The binder covers a surface of the DUF1127 domain-containing protein from Rhodobacterales made up of a short strand, neighbouring helices and the loops around them. It is an antibody Fv that lays its long CDR-H3 loop alongside the strand and across the helices, with CDR-H1 and the light-chain loops at the rim.

Target sequence: MTTHTASADTLGARFETLTANWRTALERRRVYKQTLNELSALSNRELADLGLHRSQLRGIAWQAAYEG

Starting Fv: VH: EVQLVESGGGLVQPGGSLRLSCAASGFPFSIYLMNWVRQAPGKGLEWVGEIVENADGVTTHYAESVKGRFTISRDDSKNSLYLQMNSLKTEDTAVYYCAREGHLRLKYIILQTRSPPWGQGTTVTVSS VL: DIVMTQTPLSLSVTPGQPASISCKSSQSLESRYRYNNLNWVLQKPGQSPQRLIYEVSNRASGVPDRFSGSGSGTDFTLKISRVEAEDVGVYYCMQGNNGQTFGQGTKLEIK

Here is the predicted structure of the unmutated complex.
Amino acid sequence: MTTHTASADTLGARFETLTANWRTALERRRVYKQTLNELSALSNRELADLGLHRSQLRGIAWQAAYEG
Amino acid sequence: EVQLVESGGGLVQPGGSLRLSCAASGFPFSIYLMNWVRQAPGKGLEWVGEIVENADGVTTHYAESVKGRFTISRDDSKNSLYLQMNSLKTEDTAVYYCAREGHLRLKYIILQTRSPPWGQGTTVTVSS
Amino acid sequence: DIVMTQTPLSLSVTPGQPASISCKSSQSLESRYRYNNLNWVLQKPGQSPQRLIYEVSNRASGVPDRFSGSGSGTDFTLKISRVEAEDVGVYYCMQGNNGQTFGQGTKLEIK
Repeated sequence: MTTHTASADTLGARFETLTANWRTALERRRVYKQTLNELSALSNRELADLGLHRSQLRGIAWQAAYEG
Repeated sequence: EVQLVESGGGLVQPGGSLRLSCAASGFPFSIYLMNWVRQAPGKGLEWVGEIVENADGVTTHYAESVKGRFTISRDDSKNSLYLQMNSLKTEDTAVYYCAREGHLRLKYIILQTRSPPWGQGTTVTVSS
Repeated sequence: DIVMTQTPLSLSVTPGQPASISCKSSQSLESRYRYNNLNWVLQKPGQSPQRLIYEVSNRASGVPDRFSGSGSGTDFTLKISRVEAEDVGVYYCMQGNNGQTFGQGTKLEIK
């Protein structure tokens, strides 16, 4: 098994990816879309409890999918 | 105001069963991972187990000392967490706390929360 | 299973003096994104546990700035720059990377 580390905190948010970092372009797009969809489904109150603002969600999804 | 209130503790004989409840209010219960933690008299904190609900369904994990005997469940429509304890032993005597997990698990990421709350605890005594 | 080991297990401090508690994990808590889910929890006498520090160094709401956390990987430290009477209790480190596990606790007392 091979795993790769990707690193980055988003602005004001802390997260960890649950999958290996090496990905095809299709897999990266899938991670981006899924992550953004899940985050976007949260209410503003739910996001505030996580220390997030809705304006940060695209950045978090992008970092999860593309930075590594 | 964020609150977690445990109930259902009491005196039970070895081999018996007991069901604990935890009522949550003041936060969006359904998005959080929830835990049970216990503290035997004069001892430190011991994790009992967790329940997580994500896009792939409901998953539970348990400390080895309770696996097979305890079952964690949740009812998000009632903002409630439950601990079903079967085949109780004297070493299960403890104050049981429910606690909100410090992170949210999504399909591809985990997010950390800033200040997860703890309940006040409910006492379970297992003795003959 | 990740084992958390605290030292010392008991600490007696004169008010106004600093205190330091060490926590060591059996496995690195550092993730691919340099994320360490290492927390410090205080249980004051007769009270429920309360989180002091999350993610190594971030103070929970209402926690005085005399509390600070540091470390990464397997070695973590909680420091109190000046101990006050209300700081008595048992301090636990706790990892949240894989389930939760607690250190044995460090009892802080005032001399």

All structures and binding outcomes here are computational estimates, and none has been measured. Residues are numbered sequentially along each chain, with binder positions marked VH or VL. The starting Fv is the first running best.

## VL Y33N

What comes of VL Y33N, which replaces a CDR-L1 tyrosine that grazes target residues including T5, E16 and T17?

The mutation is predicted to be harmless, and the running best stays. Asparagine makes no lasting contact, so the ring's glancing touches probably contribute little.

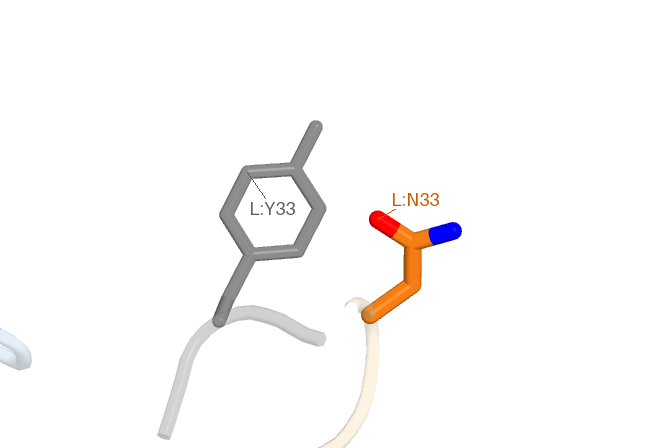
VL Y33N, with the old side chain gray and the new one orange, shows the old binder laid onto the new pose, with no target residue (blue in close-ups) near enough to draw. Dashes in these pictures mark polar contacts in a single prediction; a bond that most other predictions lack is treated as absent in the text.

## VH P28D and VL E55D

VH P28 rests against target E46, and VL E55 forms a salt bridge with target R14. What if both become aspartate?

The candidate ranks about level and is not kept. VH D28 still meets E46, despite their like charges, while the shorter VL D55 loses R14 and only brushes target A13. These rim positions seem tolerant of less favorable electrostatics.

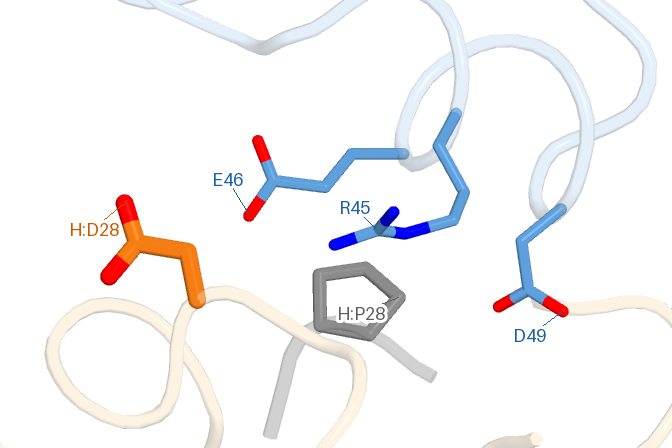
VH P28D is shown with target R45, E46 and D49.

## VH Y108G

VH Y108 shares a backbone hydrogen bond with target L18 and lies against T19, V31 and Q34. How does glycine fare there?

It is predicted to impair binding, and the complex cannot be placed with confidence. Removing the ring plausibly costs packing against the helix and loosens the backbone that pairs with the target.

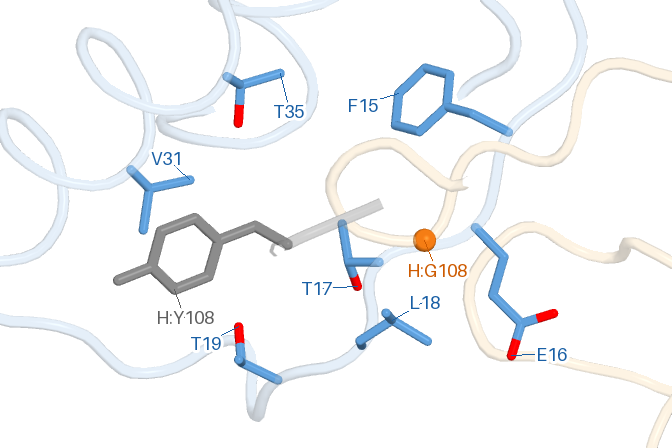
VH Y108G is laid onto the earlier design's pose, near target L18, T19, V31 and T35.

## VH K107P and VL R32V

VH K107 contacts target Q34 and hydrogen-bonds to E38 through its backbone, while VL R32 skims the target's N-terminal region. What do proline and valine do in their places?

The pair ranks lower, with no reliable pose. Proline lacks an amide hydrogen and could not donate the bond to E38, a likely cost, although the two mutations are not separated here.

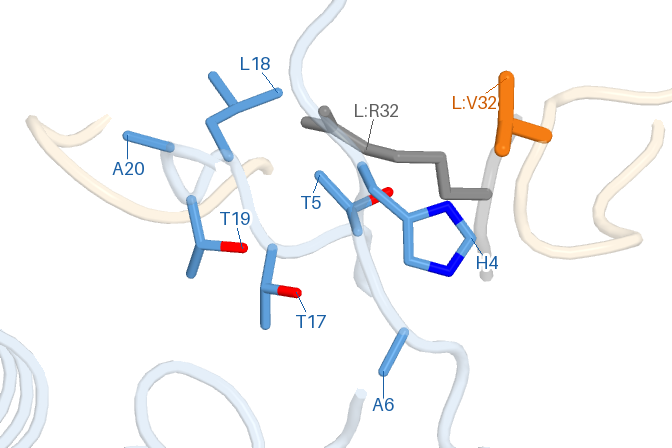
VL R32V appears with target H4, T5, A6 and T17 through A20.

## VL Y35D

How does the interface respond to VL Y35D, at a tyrosine that leans on target E16?

Predicted binding is essentially unchanged, and the running best stands. Aspartate gives up E16 and only grazes target R14, suggesting that this ring is dispensable.

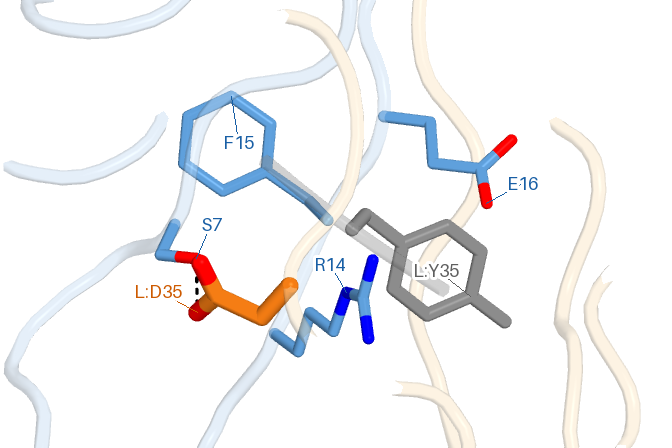
VL Y35D is drawn with target S7, R14, F15 and E16.

## VL R32M/Y35I

What if VL R32, lightly touching the target's N-terminal region, and VL Y35, against target E16, both become nonpolar through R32M/Y35I?

By the score it is a near tie, so neither is carried forward. Isoleucine keeps the E16 contact, and methionine finds no stable partner. This edge of CDR-L1 appears to accept varied chemistry.

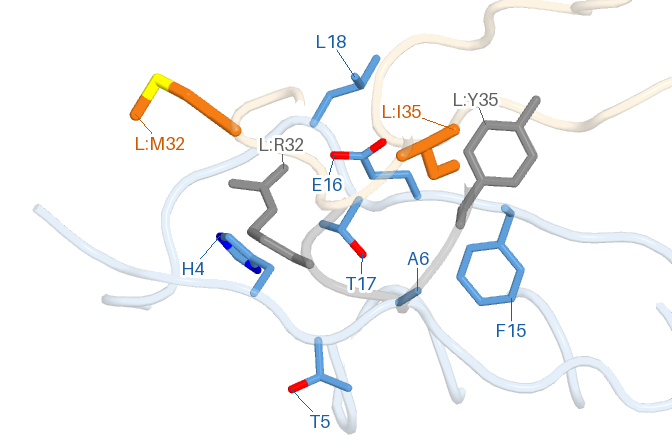
VL R32M/Y35I is shown with target H4 through A6 and F15 through L18.

## VH I109Y/I110L and VL Y33A

VH I109 sits against target F15 and T35, VH I110 pairs its backbone with target E16 and touches L18, and VL Y33 makes only glancing contacts. What follows from changing them to tyrosine, leucine and alanine?

The combination is predicted to be harmful, and its pose is uncertain. Tyrosine may crowd the space between F15 and T35, or leucine may support strand pairing less well than the β-branched isoleucine. No single mutation can be blamed.

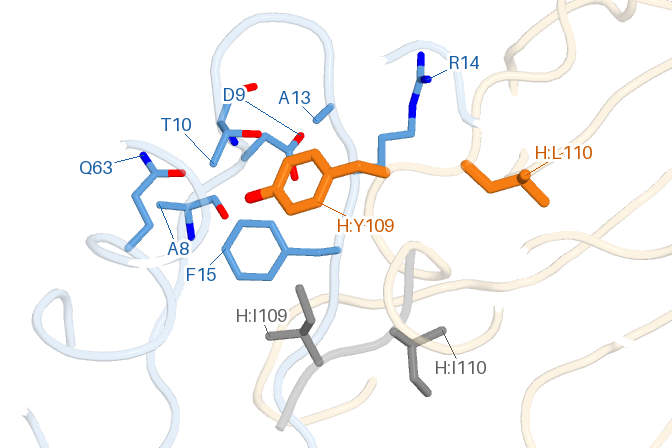
VH I109Y/I110L is laid onto the earlier design's pose, with target residues including A13, R14, F15 and Q63.

## VH I31K/I109V

What about VH I31K/I109V, where the first isoleucine brushes target L42 and E46 and the second sits against target F15 and T35?

This candidate is predicted to improve binding and becomes the running best. Valine retains both partners, lysine has no consistent contact, and VH G26 loses its backbone hydrogen bond to target R45. The smaller valine may fit more easily, or lysine may suit the acidic surface nearby, but the contacts do not explain the gain.

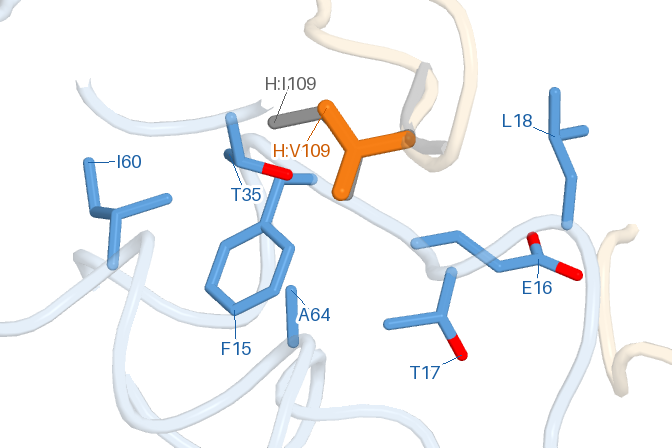
VH I109V is shown among target residues including F15, T35, I60 and A64.

## VH Y108G/Q112P

VH Y108 now lies against target W22, V31 and Q34 while pairing with the L18 backbone, and VH Q112 contacts target R14 and bonds to its backbone. Where does Y108G/Q112P rank?

It ranks far lower and yields no trustworthy pose. Glycine was already unfavorable alone, and proline may disturb the other end of the paired segment by restricting the backbone and removing its amide hydrogen.

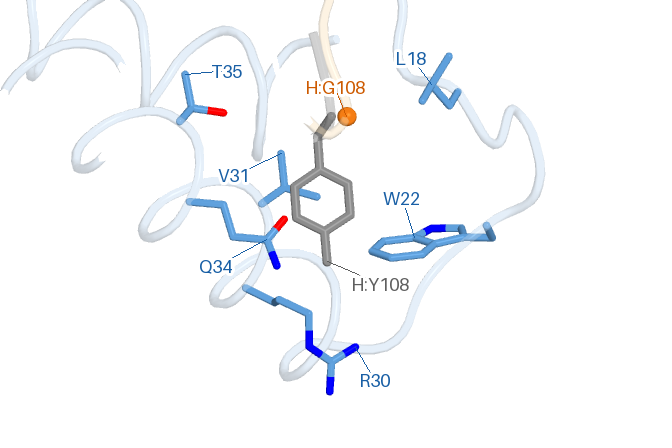
VH Y108G appears with target L18, W22, R30, V31, Q34 and T35.

## VH R114W and VL Y54Q/N58M

VH R114 bonds to the backbone of target D49 and lies along D49, L50 and G51, close to the like charge of target R14. VL Y54, in the framework, grazes R14, and VL N58 grazes target A13. What happens with VH R114W and VL Y54Q/N58M?

The candidate is superior by the score and takes over as the running best. VH W114 and VL M58 both reach target L11, while VL Q54 has no regular partner. VH L104 lets go of target L42, and VH L111 of target L50. New nonpolar contact or reduced charge repulsion could account for the gain, which belongs to the set as a whole.

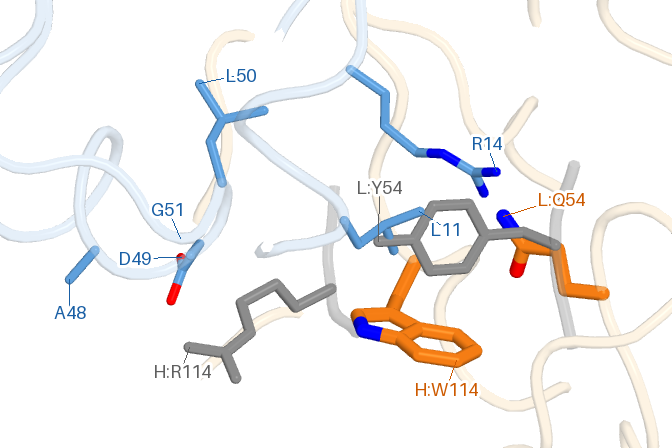
VH R114W and VL Y54Q are drawn with target L11, R14 and A48 through G51.

## VH L104V/I110Y and VL Y33V

VH L104 touches target L50, VH I110 pairs with target E16 and covers L18, and VL Y33 now rests on E16. How do valine, tyrosine and valine compare?

They are predicted to diminish binding sharply. Yet all those contacts persist, VH Y110 adds packing with E16, VH K31 reaches target L42, and VH Y32 hydrogen-bonds to target D49. The contacts leave the drop unexplained and show that touching more of the target need not rank higher.

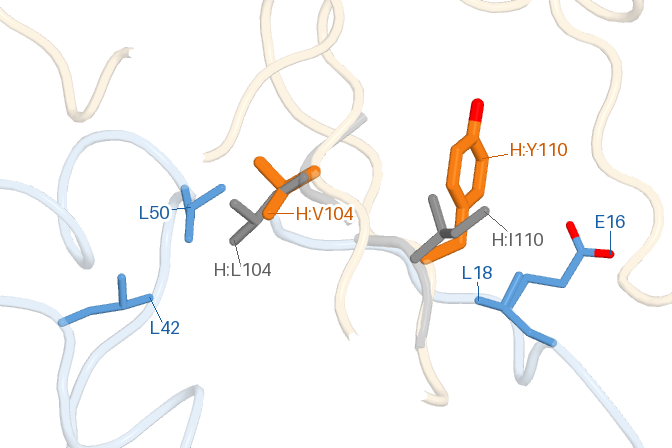
VH L104V/I110Y is shown with target E16, L18, L42 and L50.

## VH L104R

What does VH L104R do, putting a charge where leucine meets target L50?

It is far inferior by the score. Arginine forms a salt bridge with target E46 in place of the L50 contact, and VH L111 returns to L50. An exposed ion pair probably cannot make up for a leucine that fits this nonpolar patch.

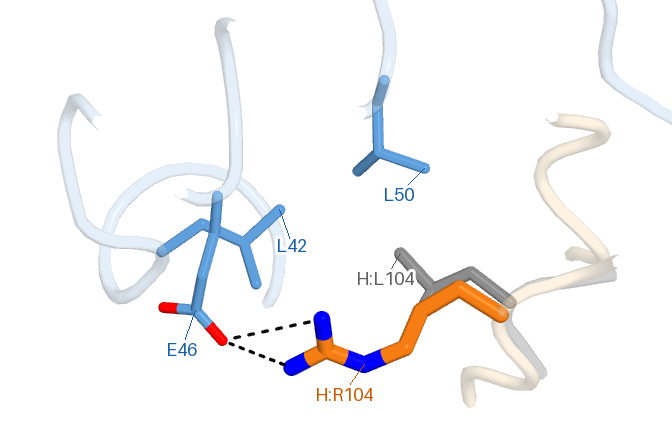
VH L104R appears beside target L42, E46 and L50.

## VH T113I

VH T113 also lies against target L50. What is the effect of T113I?

The mutation is predicted to be very harmful, and no dependable pose emerges. Isoleucine keeps the β-branch but is larger and lacks the hydroxyl, so the position may need a small or polar side chain.

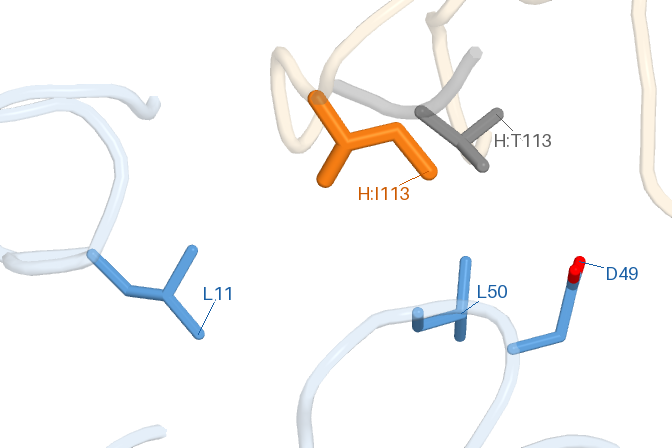
VH T113I is drawn with target L11, D49 and L50.

## VH Y108F/I110L/L111Y

VH Y108 and I110 pair with the target backbone, their side chains covering target V31, Q34 and L18, while VH L111 contacts target F15 and L39. How does Y108F/I110L/L111Y fare?

It is predicted to impair binding severely, and its placement is unresolved. The lost hydroxyl, the shifted branch and the added ring could each disturb a close fit. VH I110L also appears in an earlier lower-ranked candidate, but is not isolated in either.

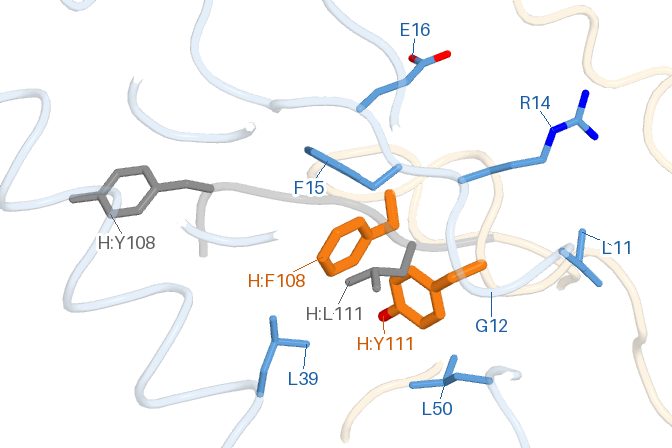
VH Y108F/L111Y is laid onto the earlier design's pose, with target residues including F15, L39 and L50.

## VH F27M and VL R32T/R34I

VH F27 skims target E46, VL R32 now hydrogen-bonds to the backbone of target L18, and VL R34 has no settled contact. What results from VH F27M with VL R32T/R34I?

The candidate ranks lower. Of the new residues, only VL I34 even brushes the target, at E16, and VL Y33 and Y35 both lose their hold on E16. VH L104 shifts from target L50 to L42 as VH L111 picks up L50. Losing several CDR-L1 contacts together may matter more than the earlier changes in that loop.

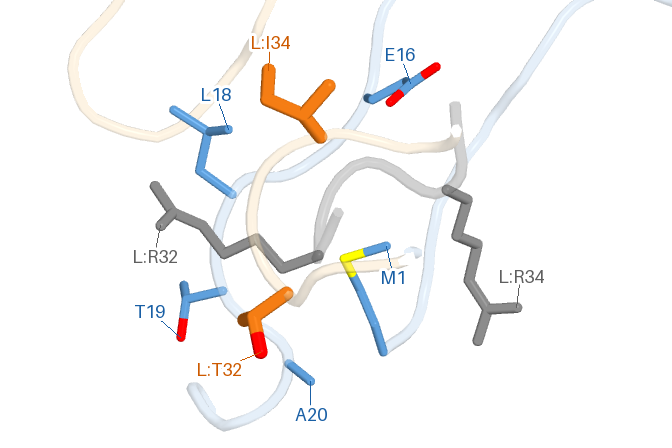
VL R32T/R34I is shown with the old binder laid onto the new pose, near target M1, E16 and L18 through A20.

## VH P116Q

What comes of VH P116Q, at a proline near the end of CDR-H3 that makes no sustained contact with the target?

It is predicted to boost binding and enters the running best. Glutamine does not engage the target either, but its neighbours change: VH T113 meets target D49, and the VH W114 backbone hydrogen-bonds to it. Meanwhile W114 leaves target L11, and VL Y33 leaves target E16. Removing proline's constraint probably lets the loop settle against D49.

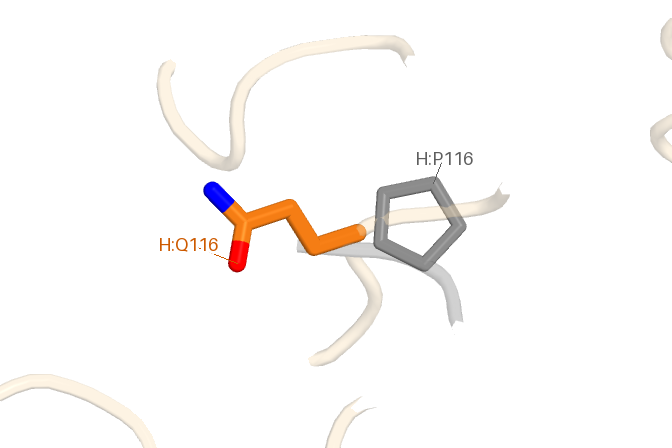
VH P116Q is shown with no target residue near enough to draw.

## VH K107R/I110H/S115R

VH K107 engages target Q34 and E38, VH I110 pairs with target E16 and covers L18, and VH S115 hydrogen-bonds to target D49 through both backbone and side chain. Where does K107R/I110H/S115R land?

It ranks far lower, without a credible pose. Histidine may be too polar beside L18, and arginine is unlikely to reproduce serine's short bond to D49, but the individual effects are unknown.

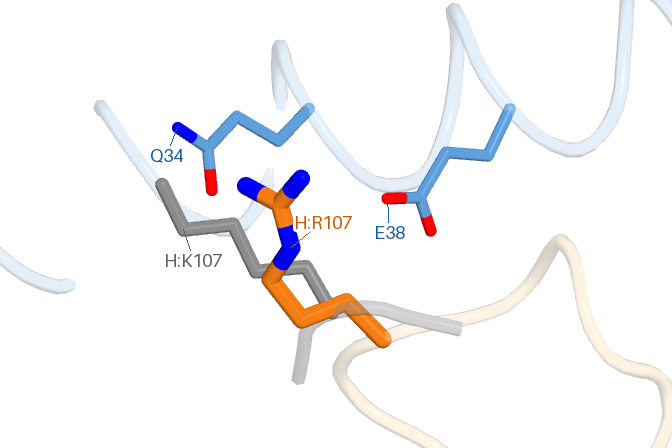
VH K107R appears with target Q34 and E38.

## VH W114R and VL Q54Y

VH W114 lies against target D49 and L50 and bonds to D49 through its backbone, while VL Q54 has no firm contact. What if both return to their starting residues, arginine and tyrosine?

The pair is predicted to be helpful and gives a new running best. VH R114 keeps the bonds and packing with D49 but not the L50 contact, VL Y54 finds no stable partner, and VL Y35 loses a contact with target R14. Backbone bonding seems not to need tryptophan, though the contacts do not reveal why the pair ranks higher.

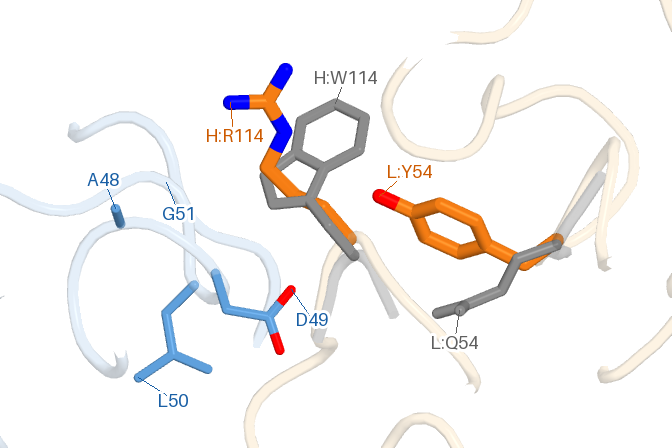
VH W114R and VL Q54Y are drawn with target A48, D49, L50 and G51.

## Which design ranks highest?

The overall best carries VH I31K/I109V/P116Q and VL N58M. It ranks far higher than the start, and its interface is predicted with confidence.

Final Fv: VH: EVQLVESGGGLVQPGGSLRLSCAASGFPFSKYLMNWVRQAPGKGLEWVGEIVENADGVTTHYAESVKGRFTISRDDSKNSLYLQMNSLKTEDTAVYYCAREGHLRLKYVILQTRSQPWGQGTTVTVSS VL: DIVMTQTPLSLSVTPGQPASISCKSSQSLESRYRYNNLNWVLQKPGQSPQRLIYEVSMRASGVPDRFSGSGSGTDFTLKISRVEAEDVGVYYCMQGNNGQTFGQGTKLEIK

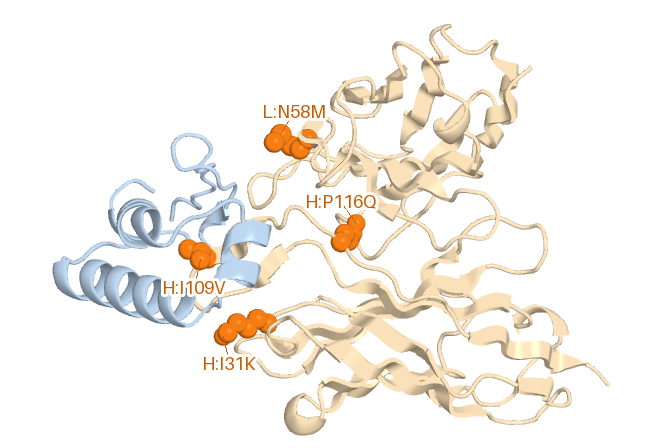
The whole final complex shows the target in pale blue and the binder in pale orange, with side chains that differ from the start as orange spheres.

## What does this target want from a binder?

The predictions favor an extended CDR-H3 whose backbone at VH Y108, I110 and Q112 pairs with target L18, E16 and R14. Its side chains are largely nonpolar: a tyrosine ring at VH 108 against target W22, V31 and Q34, a compact branched residue at VH 109 against target F15 and T35, and isoleucine at VH 110 over target L18. Leucines at VH 104, 106 and 111 cover target F15, L39, L42 and L50, and the VH K107 backbone bonds to target E38.

Around target D49, they favor small polar side chains at VH T113 and S115, backbone bonding from VH R114, and glutamine over proline at VH 116. In the final model, salt bridges join VH R100 to target D49, VH K31 to target E38 and VL E55 to target R14, which VL M58 also touches. None of these is tested alone, and an early candidate loses the VL E55 bridge with little predicted effect.

The clearest things to avoid are glycine at VH 108, arginine at VH 104 and isoleucine at VH 113. Prolines at VH 107 or 112, tyrosines at VH 109 or 111 and replacements of VH I110 are suspect, though seen only in combinations. CDR-L1 tolerates more variety, while the predictions favor preserving the shape and backbone pairing of the CDR-H3 core.